Mutating a nanobody against an archaeal DUF1805 protein

The target is a DUF1805 domain-containing protein from Archaea, possibly just one domain of it: MIQIQKIENSTGIRIEMQNAPLLLLIAEKGFIACGYLNIEIAEKIGDCACAVSGVKTFEDVLNAKIDVMTSRAKELGIVEGMPCSEALKLMG

The starting binder is a 112-residue nanobody (VHH): EVQLVESGGGLVQAGGSLRLSCVASGIIFLSKVLAWYRQPPGNERDWVATIAGDLTMYADSVKGRFTVSRDNAKNTLYLQMNSLEPEDTATYYCWDQGRKIWGQGTLVTVSS

Predicted starting complex, target first:
Amino acid sequence: MIQIQKIENSTGIRIEMQNAPLLLLIAEKGFIACGYLNIEIAEKIGDCACAVSGVKTFEDVLNAKIDVMTSRAKELGIVEGMPCSEALKLMG
Amino acid sequence: EVQLVESGGGLVQAGGSLRLSCVASGIIFLSKVLAWYRQPPGNERDWVATIAGDLTMYADSVKGRFTVSRDNAKNTLYLQMNSLEPEDTATYYCWDQGRKIWGQGTLVTVSS
């Protein structure tokens, strides 16, 4: 099933996949995704993107700490260990 | 070779204040994105604060008590720590994101 709702300054999308949900938080300047995202592809495309793993809910994503990101996300000031809720503020 | 050097750590009583500094050696300017981390004894290194241009961000545990700032003329990053608690005891590190370098750390001990 697909769930779409507003999450802080982003549009949250949760899709039930076969064994884990696909989770996205899409903001004006970038997005945060679960581990289904290929960060290397996002980097090549020039996205401002961050990925987190081990998440099943929007709340899990917001509390997860950033450990992979594209260079455009780094330029906004997103750093390792920052919670996604703080990273979204830089993306909005 | 660029090195980051933290200073200003020490022993302070709970409720007290300290100001940490981080400078880059040599003629190289600090990058746009700078951060403070801390590593409490026996624990992992935790993010504390970030400054990116005019924007500042803080971990929830330090909001309202800590202030990150920079002085571009002095090429120095600061962390003003007020209302210190014993749980703030840690080695504090500065991080330069553009150069991908850590400082060596300065120990802050907050006694009750």
């Amino acid at each position: 099933m697909i769930q779409i709702q507003k999450i802080e300054n982003s549009t949250g999308i949760r899709i039930e996949m076969q064994n884990a949900p696909l989770l996205l938080l899409i903001a004006e300047k970038g997005f945060i995704a679960c581990g289904y995202l290929n960060i290397e592809i996002a980097e090549k495309i020039g996205d401002c993107a961050c990925a987190v793993s081990g998440v099943k809910t929007f709340e899990d994503v917001l509390n997860a700490k950033i450990d992979v990101m594209t260079s455009r996300a780094k330029e906004l000031g997103i750093v390792e260990g920052m919670p996604c809720s703080e990273a979204l503020k830089l993306m909005g | 070779e660029v090195q980051l050097v933290e200073s200003g750590g020490g022993l302070v009583q709970a409720g007290g204040s300290l100001r940490l500094s981080c400078v880059a050696s040599g003629i190289i300017f600090l990058s746009k994105v700078l951060a403070w981390y801390r590593q409490p004894p026996g624990n992992e290194r935790d993010w504390v604060a970030t400054i990116a241009g005019d924007l500042t961000m803080y971990a929830d545990s330090v909001k309202g008590r800590f202030t990150v700032s920079r002085d571009n003329a002095k090429n120095t990053l600061y962390l003003q720590m007020n209302s210190l608690e014993p749980e703030d005891t840690a080695t504090y590190y500065c991080w330069d994101q553009g150069r991908k370098i850590w400082g060596q750390g300065t120990l802050v001990t907050v006694s009750s």

The site runs from target Lys74 to Leu90, with two helical stretches joined by a loop from Gly77 to Pro83. The nanobody meets it with both CDR and framework residues. From the framework, Tyr37 hydrogen-bonds to the backbone of target Glu80, Trp47 lies across the loop, and Lys63 forms a salt bridge with target Glu86. Numbering is sequential along each chain, with no antibody scheme applied.

Every structure and every effect on binding described here is predicted by computation, not measured. Each round tests a mutation on the best design so far, called the reference. Mutations always belong to the binder.

Round 1 is T50F in CDR2, where Thr50 only grazes target Gly77, Val79 and Met82. Predicted affinity decreases sharply. The variant has no reliable pose, so its contacts cannot be read, but a rigid phenyl ring is probably more than the space against the loop can take.

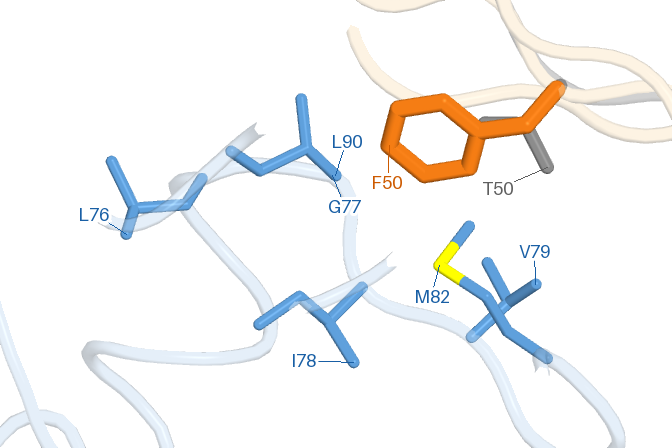
T50F superimposed on the reference pose near target Gly77, Val79 and Met82, with the old side chain in gray, the new one in orange and target residues in blue. In every panel, a dashed line is a polar contact in that particular model; only those that persist from model to model count as bonds in the text.

Round 2 tries V33I in CDR1. Val33 rests against target Gly77. The calculation strongly disfavors the change and cannot place the binder with confidence. Glycine has no side chain, so Val33 sits against the target's backbone, where even an extra methyl group may not fit.

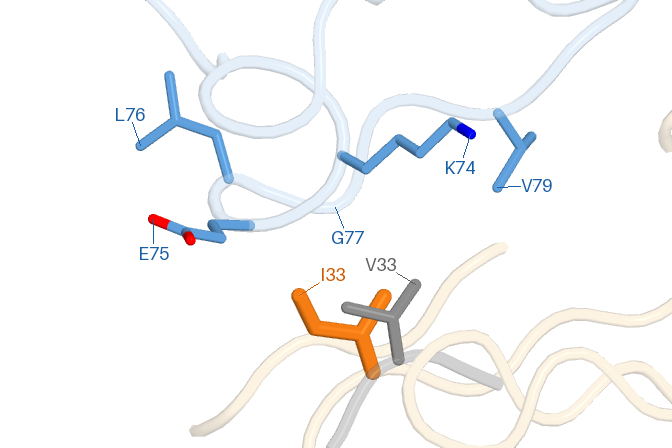
V33I with target Leu76, Gly77 and Val79.

In round 3 the mutation is Q97N, in CDR3. Gln97 hydrogen-bonds to the backbone of target Lys74 and Ile78 and also leans on Lys74. There is a large decrease in predicted affinity, and no trustworthy complex emerges. Asparagine keeps the amide but is a methylene shorter, which likely makes those backbone groups hard to reach together.

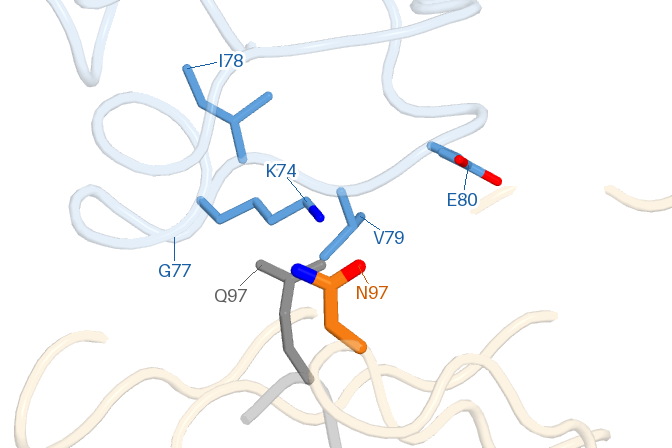
Q97N with target Lys74, Ile78 and Val79.

Round 4 returns to Val33 and its contact with target Gly77, this time with V33S. This is heavily disfavored by the calculation, and the pose is uncertain. Serine presumably gives up nonpolar contact. With isoleucine also faring badly, the position seems to need a close match in size and shape.

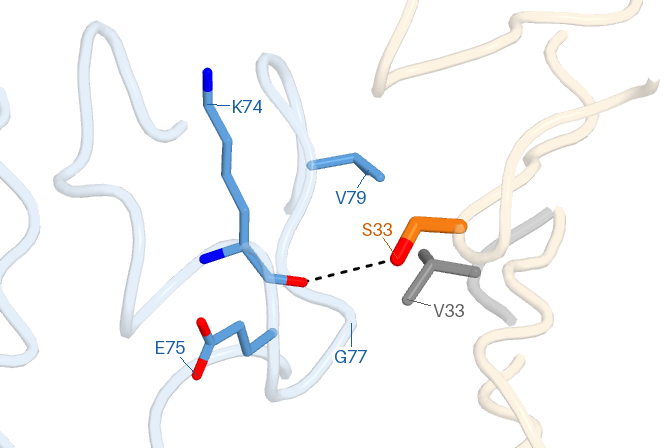
V33S with target Lys74, Gly77 and Val79.

Round 5 tests M57Y in CDR2, where Met57 lies against Glu86, Lys89 and Leu90 on a target helix. Predicted affinity drops steeply, with no dependable pose to inspect. A broad, flat ring may be unable to follow the helix surface as an aliphatic chain can.

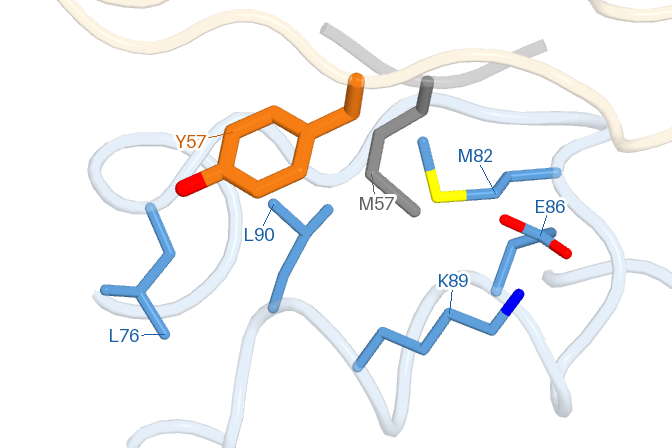
M57Y with target Glu86, Lys89 and Leu90.

Round 6 is A35L. Ala35, in CDR1, makes only glancing contact with target Val79. The calculation comes out strongly against leucine and finds no convincing binding mode. The gap beside Val79 is probably too small for the added bulk.

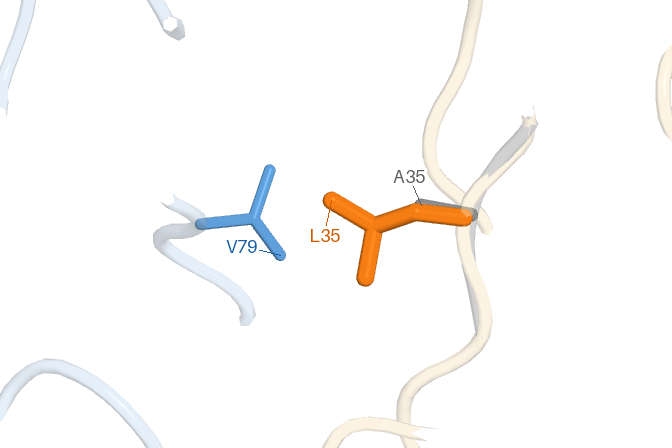
A35L superimposed on the reference pose beside target Val79.

Round 7 makes K100T in CDR3, where Lys100 sits near another positive charge, target Lys74. Predicted affinity decreases by a wide margin, and the binder's placement becomes unreliable. The contacts do not explain this, since removing a like charge would ordinarily be expected to help.

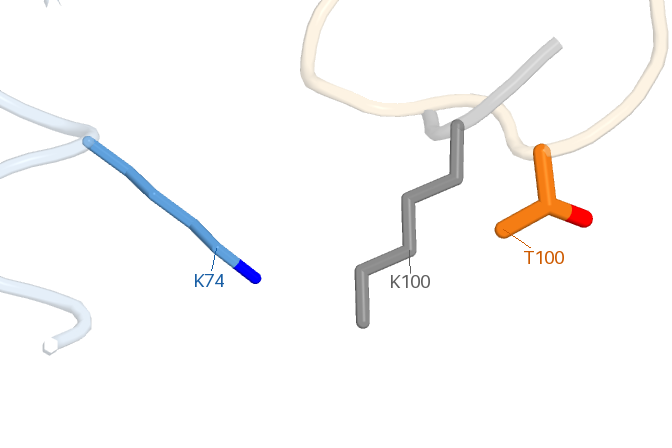
K100T superimposed on the reference pose beside target Lys74.

Round 8 changes the neighboring residue with R99L. Arg99 has no consistent contact with the target. The mutation is favored by the calculation, and this variant becomes the reference. Leu99 makes no consistent contact either, so the interface offers no direct explanation. An effect on the conformation of CDR3 is possible, but that is a guess.

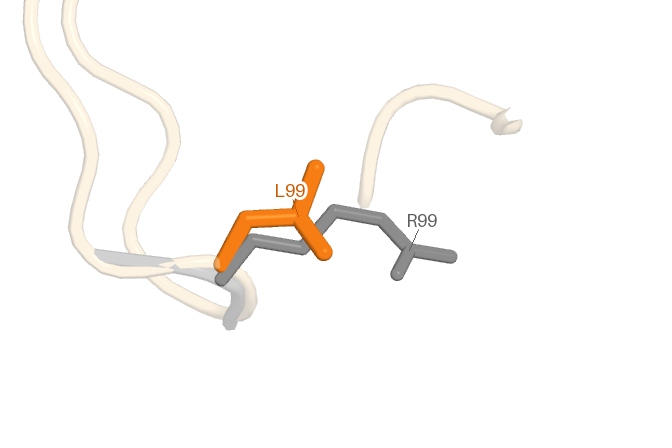
R99L, with no target residue near enough to be shown.

Round 9 puts T50H on the new reference, replacing the threonine that brushes target Gly77, Val79 and Met82. Predicted affinity decreases. His50 does hydrogen-bond to the Gly77 backbone and press against Val79 and Met82. Binder Leu55 also gains contact with target Leu90, and Gln97 a hydrogen bond to the Glu80 backbone. However, Val33 comes off target Gly77, Trp47 comes off Val79, and the salt bridge from Lys63 to Glu86 is lost. The ring seems to make its own contacts by shifting its neighbors, which fits the crowding suspected for phenylalanine.

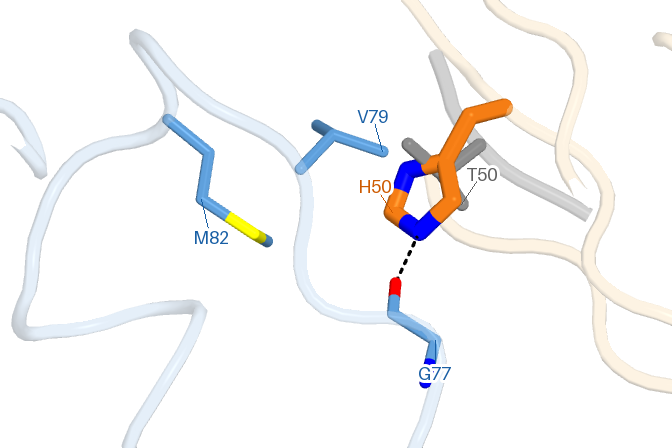
T50H with target Gly77, Val79 and Met82.

Round 10 is M57L, at the methionine lying on target Glu86, Lys89 and Leu90. Here predicted affinity increases, so Leu57 joins Leu99 in the reference. Leucine keeps the contacts with Lys89 and Leu90 and trades Glu86 for Met82. Alongside it, binder Thr50 settles against target Met82, and Leu55 against Leu90. A compact, branched side chain probably suits the nonpolar patch formed by Met82 and Leu90 better than a longer chain or a ring does.

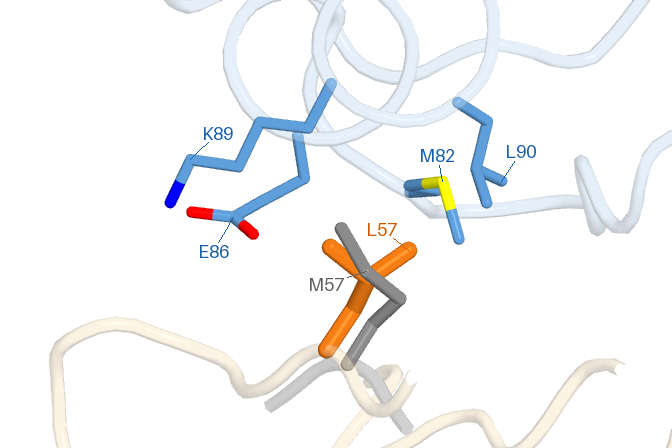
M57L with target Met82, Glu86, Lys89 and Leu90.

Round 11 tries V33L at the valine facing target Gly77. The calculation disfavors it by a large margin and yields no credible pose. Moving the branch point outward does not rescue a larger residue here. Taken with isoleucine and serine, this suggests that valine fills the available space closely.

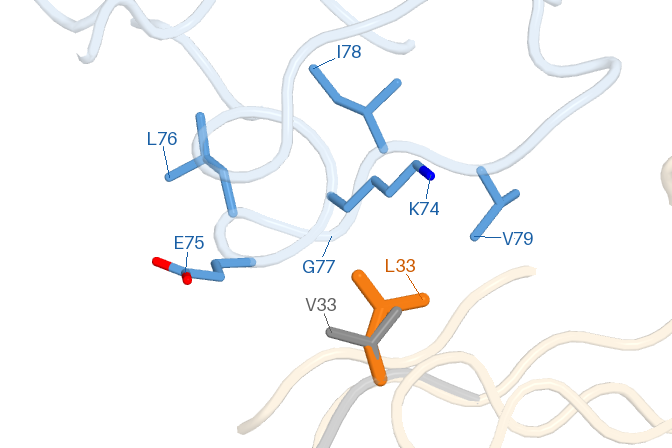
V33L superimposed on the reference pose near target Leu76, Gly77 and Val79.

Round 12 is L57R, replacing the leucine that touches target Met82, Lys89 and Leu90. The result is a large decrease in predicted affinity. Arg57 forms a salt bridge with Glu86 and still touches Lys89 and Leu90, but it leaves Met82 and brings its positive charge close to Lys89. Binder Thr50 loses Met82 too, and Tyr37 no longer lies snugly against target Glu80. The salt bridge apparently cannot pay for the repulsion and the lost packing.

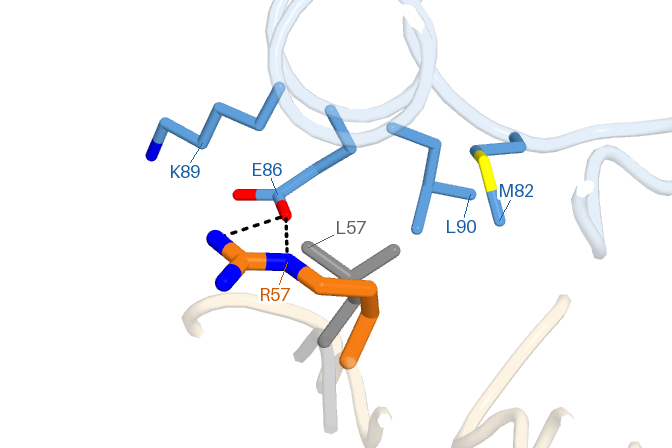
L57R with target Met82, Glu86, Lys89 and Leu90.

Round 13 tests A35G. In the current reference, Ala35 sits firmly against target Val79. Glycine is strongly disfavored by the calculation, and the complex cannot be modeled with confidence. It removes the methyl group that meets Val79 and may also loosen the binder's backbone. Given the leucine result, this spot appears to have room for a methyl and to rely on it.

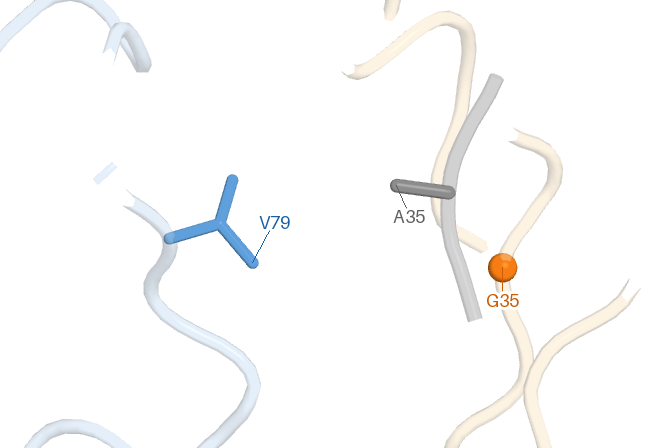
A35G beside target Val79.

Round 14 makes L55I in CDR2, where Leu55 touches target Leu90. Predicted affinity increases, and Ile55 is carried forward. Its partner is still Leu90, so the contacts alone do not account for the gain. Branching closer to the backbone may give a better fit or a steadier CDR2.

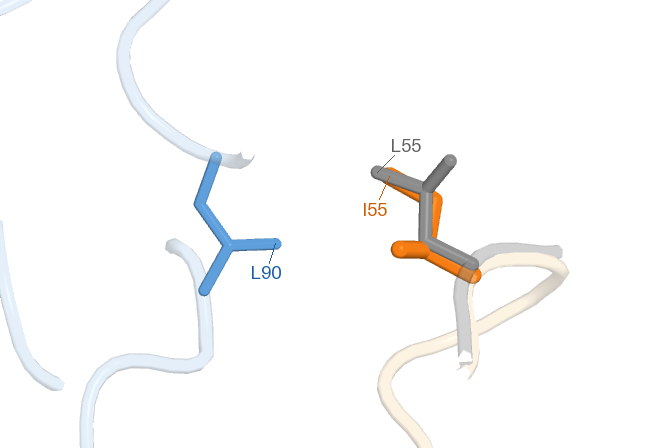
L55I beside target Leu90.

Round 15 is A52T, also in CDR2. Ala52 just reaches target Leu76 and Gly77. The calculation favors threonine, which enters the reference. Thr52 hydrogen-bonds to the Leu76 backbone and fits against Gly77 and Leu90. Threonine offers a hydroxyl for exposed backbone and a methyl for nonpolar surface, and it is probably small enough to use both without displacing its neighbors.

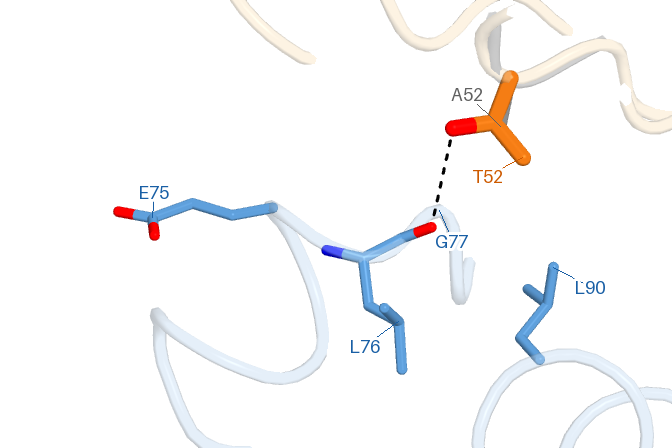
A52T with target Leu76, Gly77 and Leu90.

Round 16 repeats Q97N on a reference that now carries A52T/L55I/M57L/R99L. Here Gln97 hydrogen-bonds to the backbone of target Lys74 and Ile78 and rests on Lys74 and Val79. Predicted affinity decreases, though less severely than in round 3, and this time there is a pose to read. Asn97 keeps the hydrogen bond to Lys74 and the contact with Val79, but loses the bond to Ile78 and the packing against Lys74. Binder Lys100 also ends up near the like charge of target Lys74. This supports the idea that asparagine is too short to span the site.

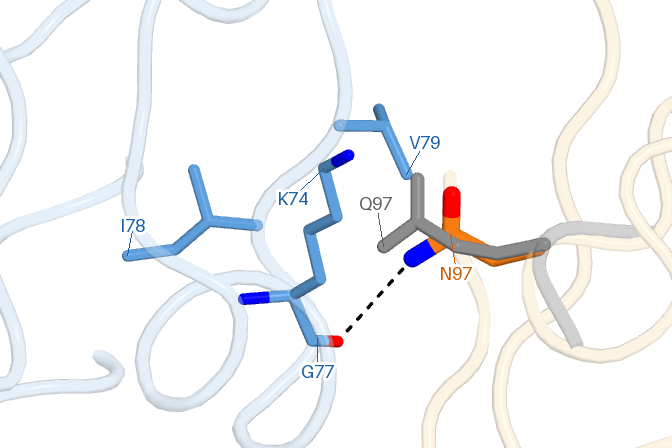
Q97N with target Lys74, Gly77, Ile78 and Val79.

Round 17 tries Q97Y at the same glutamine, which bridges the backbone of target Lys74 and Ile78. It is strongly disfavored by the calculation, with no reliable pose. Tyrosine is bulkier and lacks the amide, so it probably cannot reproduce that bridge. Both reach and hydrogen-bonding geometry seem to matter here.

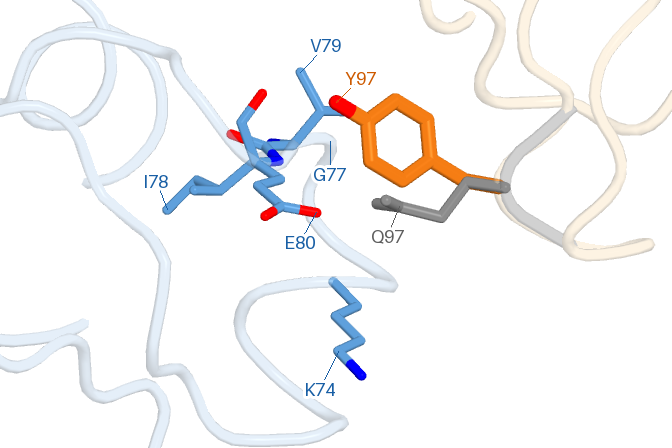
Q97Y superimposed on the reference pose near target Lys74, Ile78 and Val79.

The best design overall is the reference from round 15, A52T/L55I/M57L/R99L. Its predicted affinity is far higher than that of the starting nanobody, and its interface is modeled with confidence.

Its sequence is: EVQLVESGGGLVQAGGSLRLSCVASGIIFLSKVLAWYRQPPGNERDWVATITGDITLYADSVKGRFTVSRDNAKNTLYLQMNSLEPEDTATYYCWDQGLKIWGQGTLVTVSS

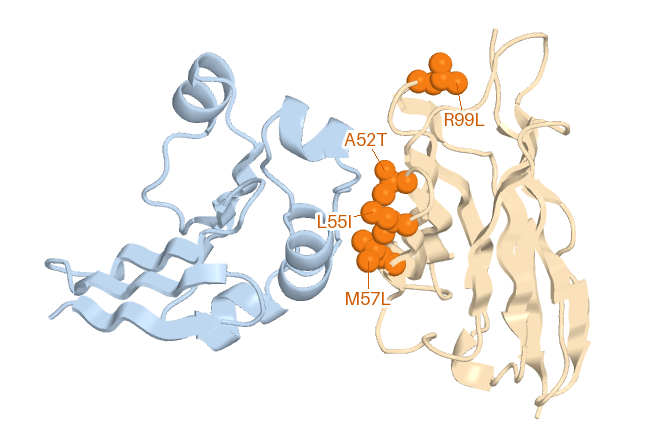
The whole final complex, with the target in pale blue, the binder in pale orange and the side chains that differ from the start as orange spheres.

For this target, the predictions favor small, closely fitted side chains against the loop: Val33 on target Gly77, Ala35 on Val79 and Thr50 on Met82. Exposed target backbone is best met by polar groups of the right reach, with Thr52 bonding to Leu76 and Gln97 to Lys74 and Ile78. The nonpolar patch around target Met82 and Leu90 favors branched aliphatic residues, Ile55 and Leu57. Framework Tyr37, Trp47 and Lys63 also carry the modeled interface, although no round tests them. In CDR3, leucine is preferred to arginine at 99 and lysine to threonine at 100, for reasons the contacts do not show.

The predictions argue against rings at binder positions 50, 57 and 97, against growing or shrinking 33 and 35, and against shortening 97. They also disfavor a positive charge at 57, where reaching target Glu86 means approaching Lys89. A new hydrogen bond or salt bridge is favored here only when the surrounding packing survives it.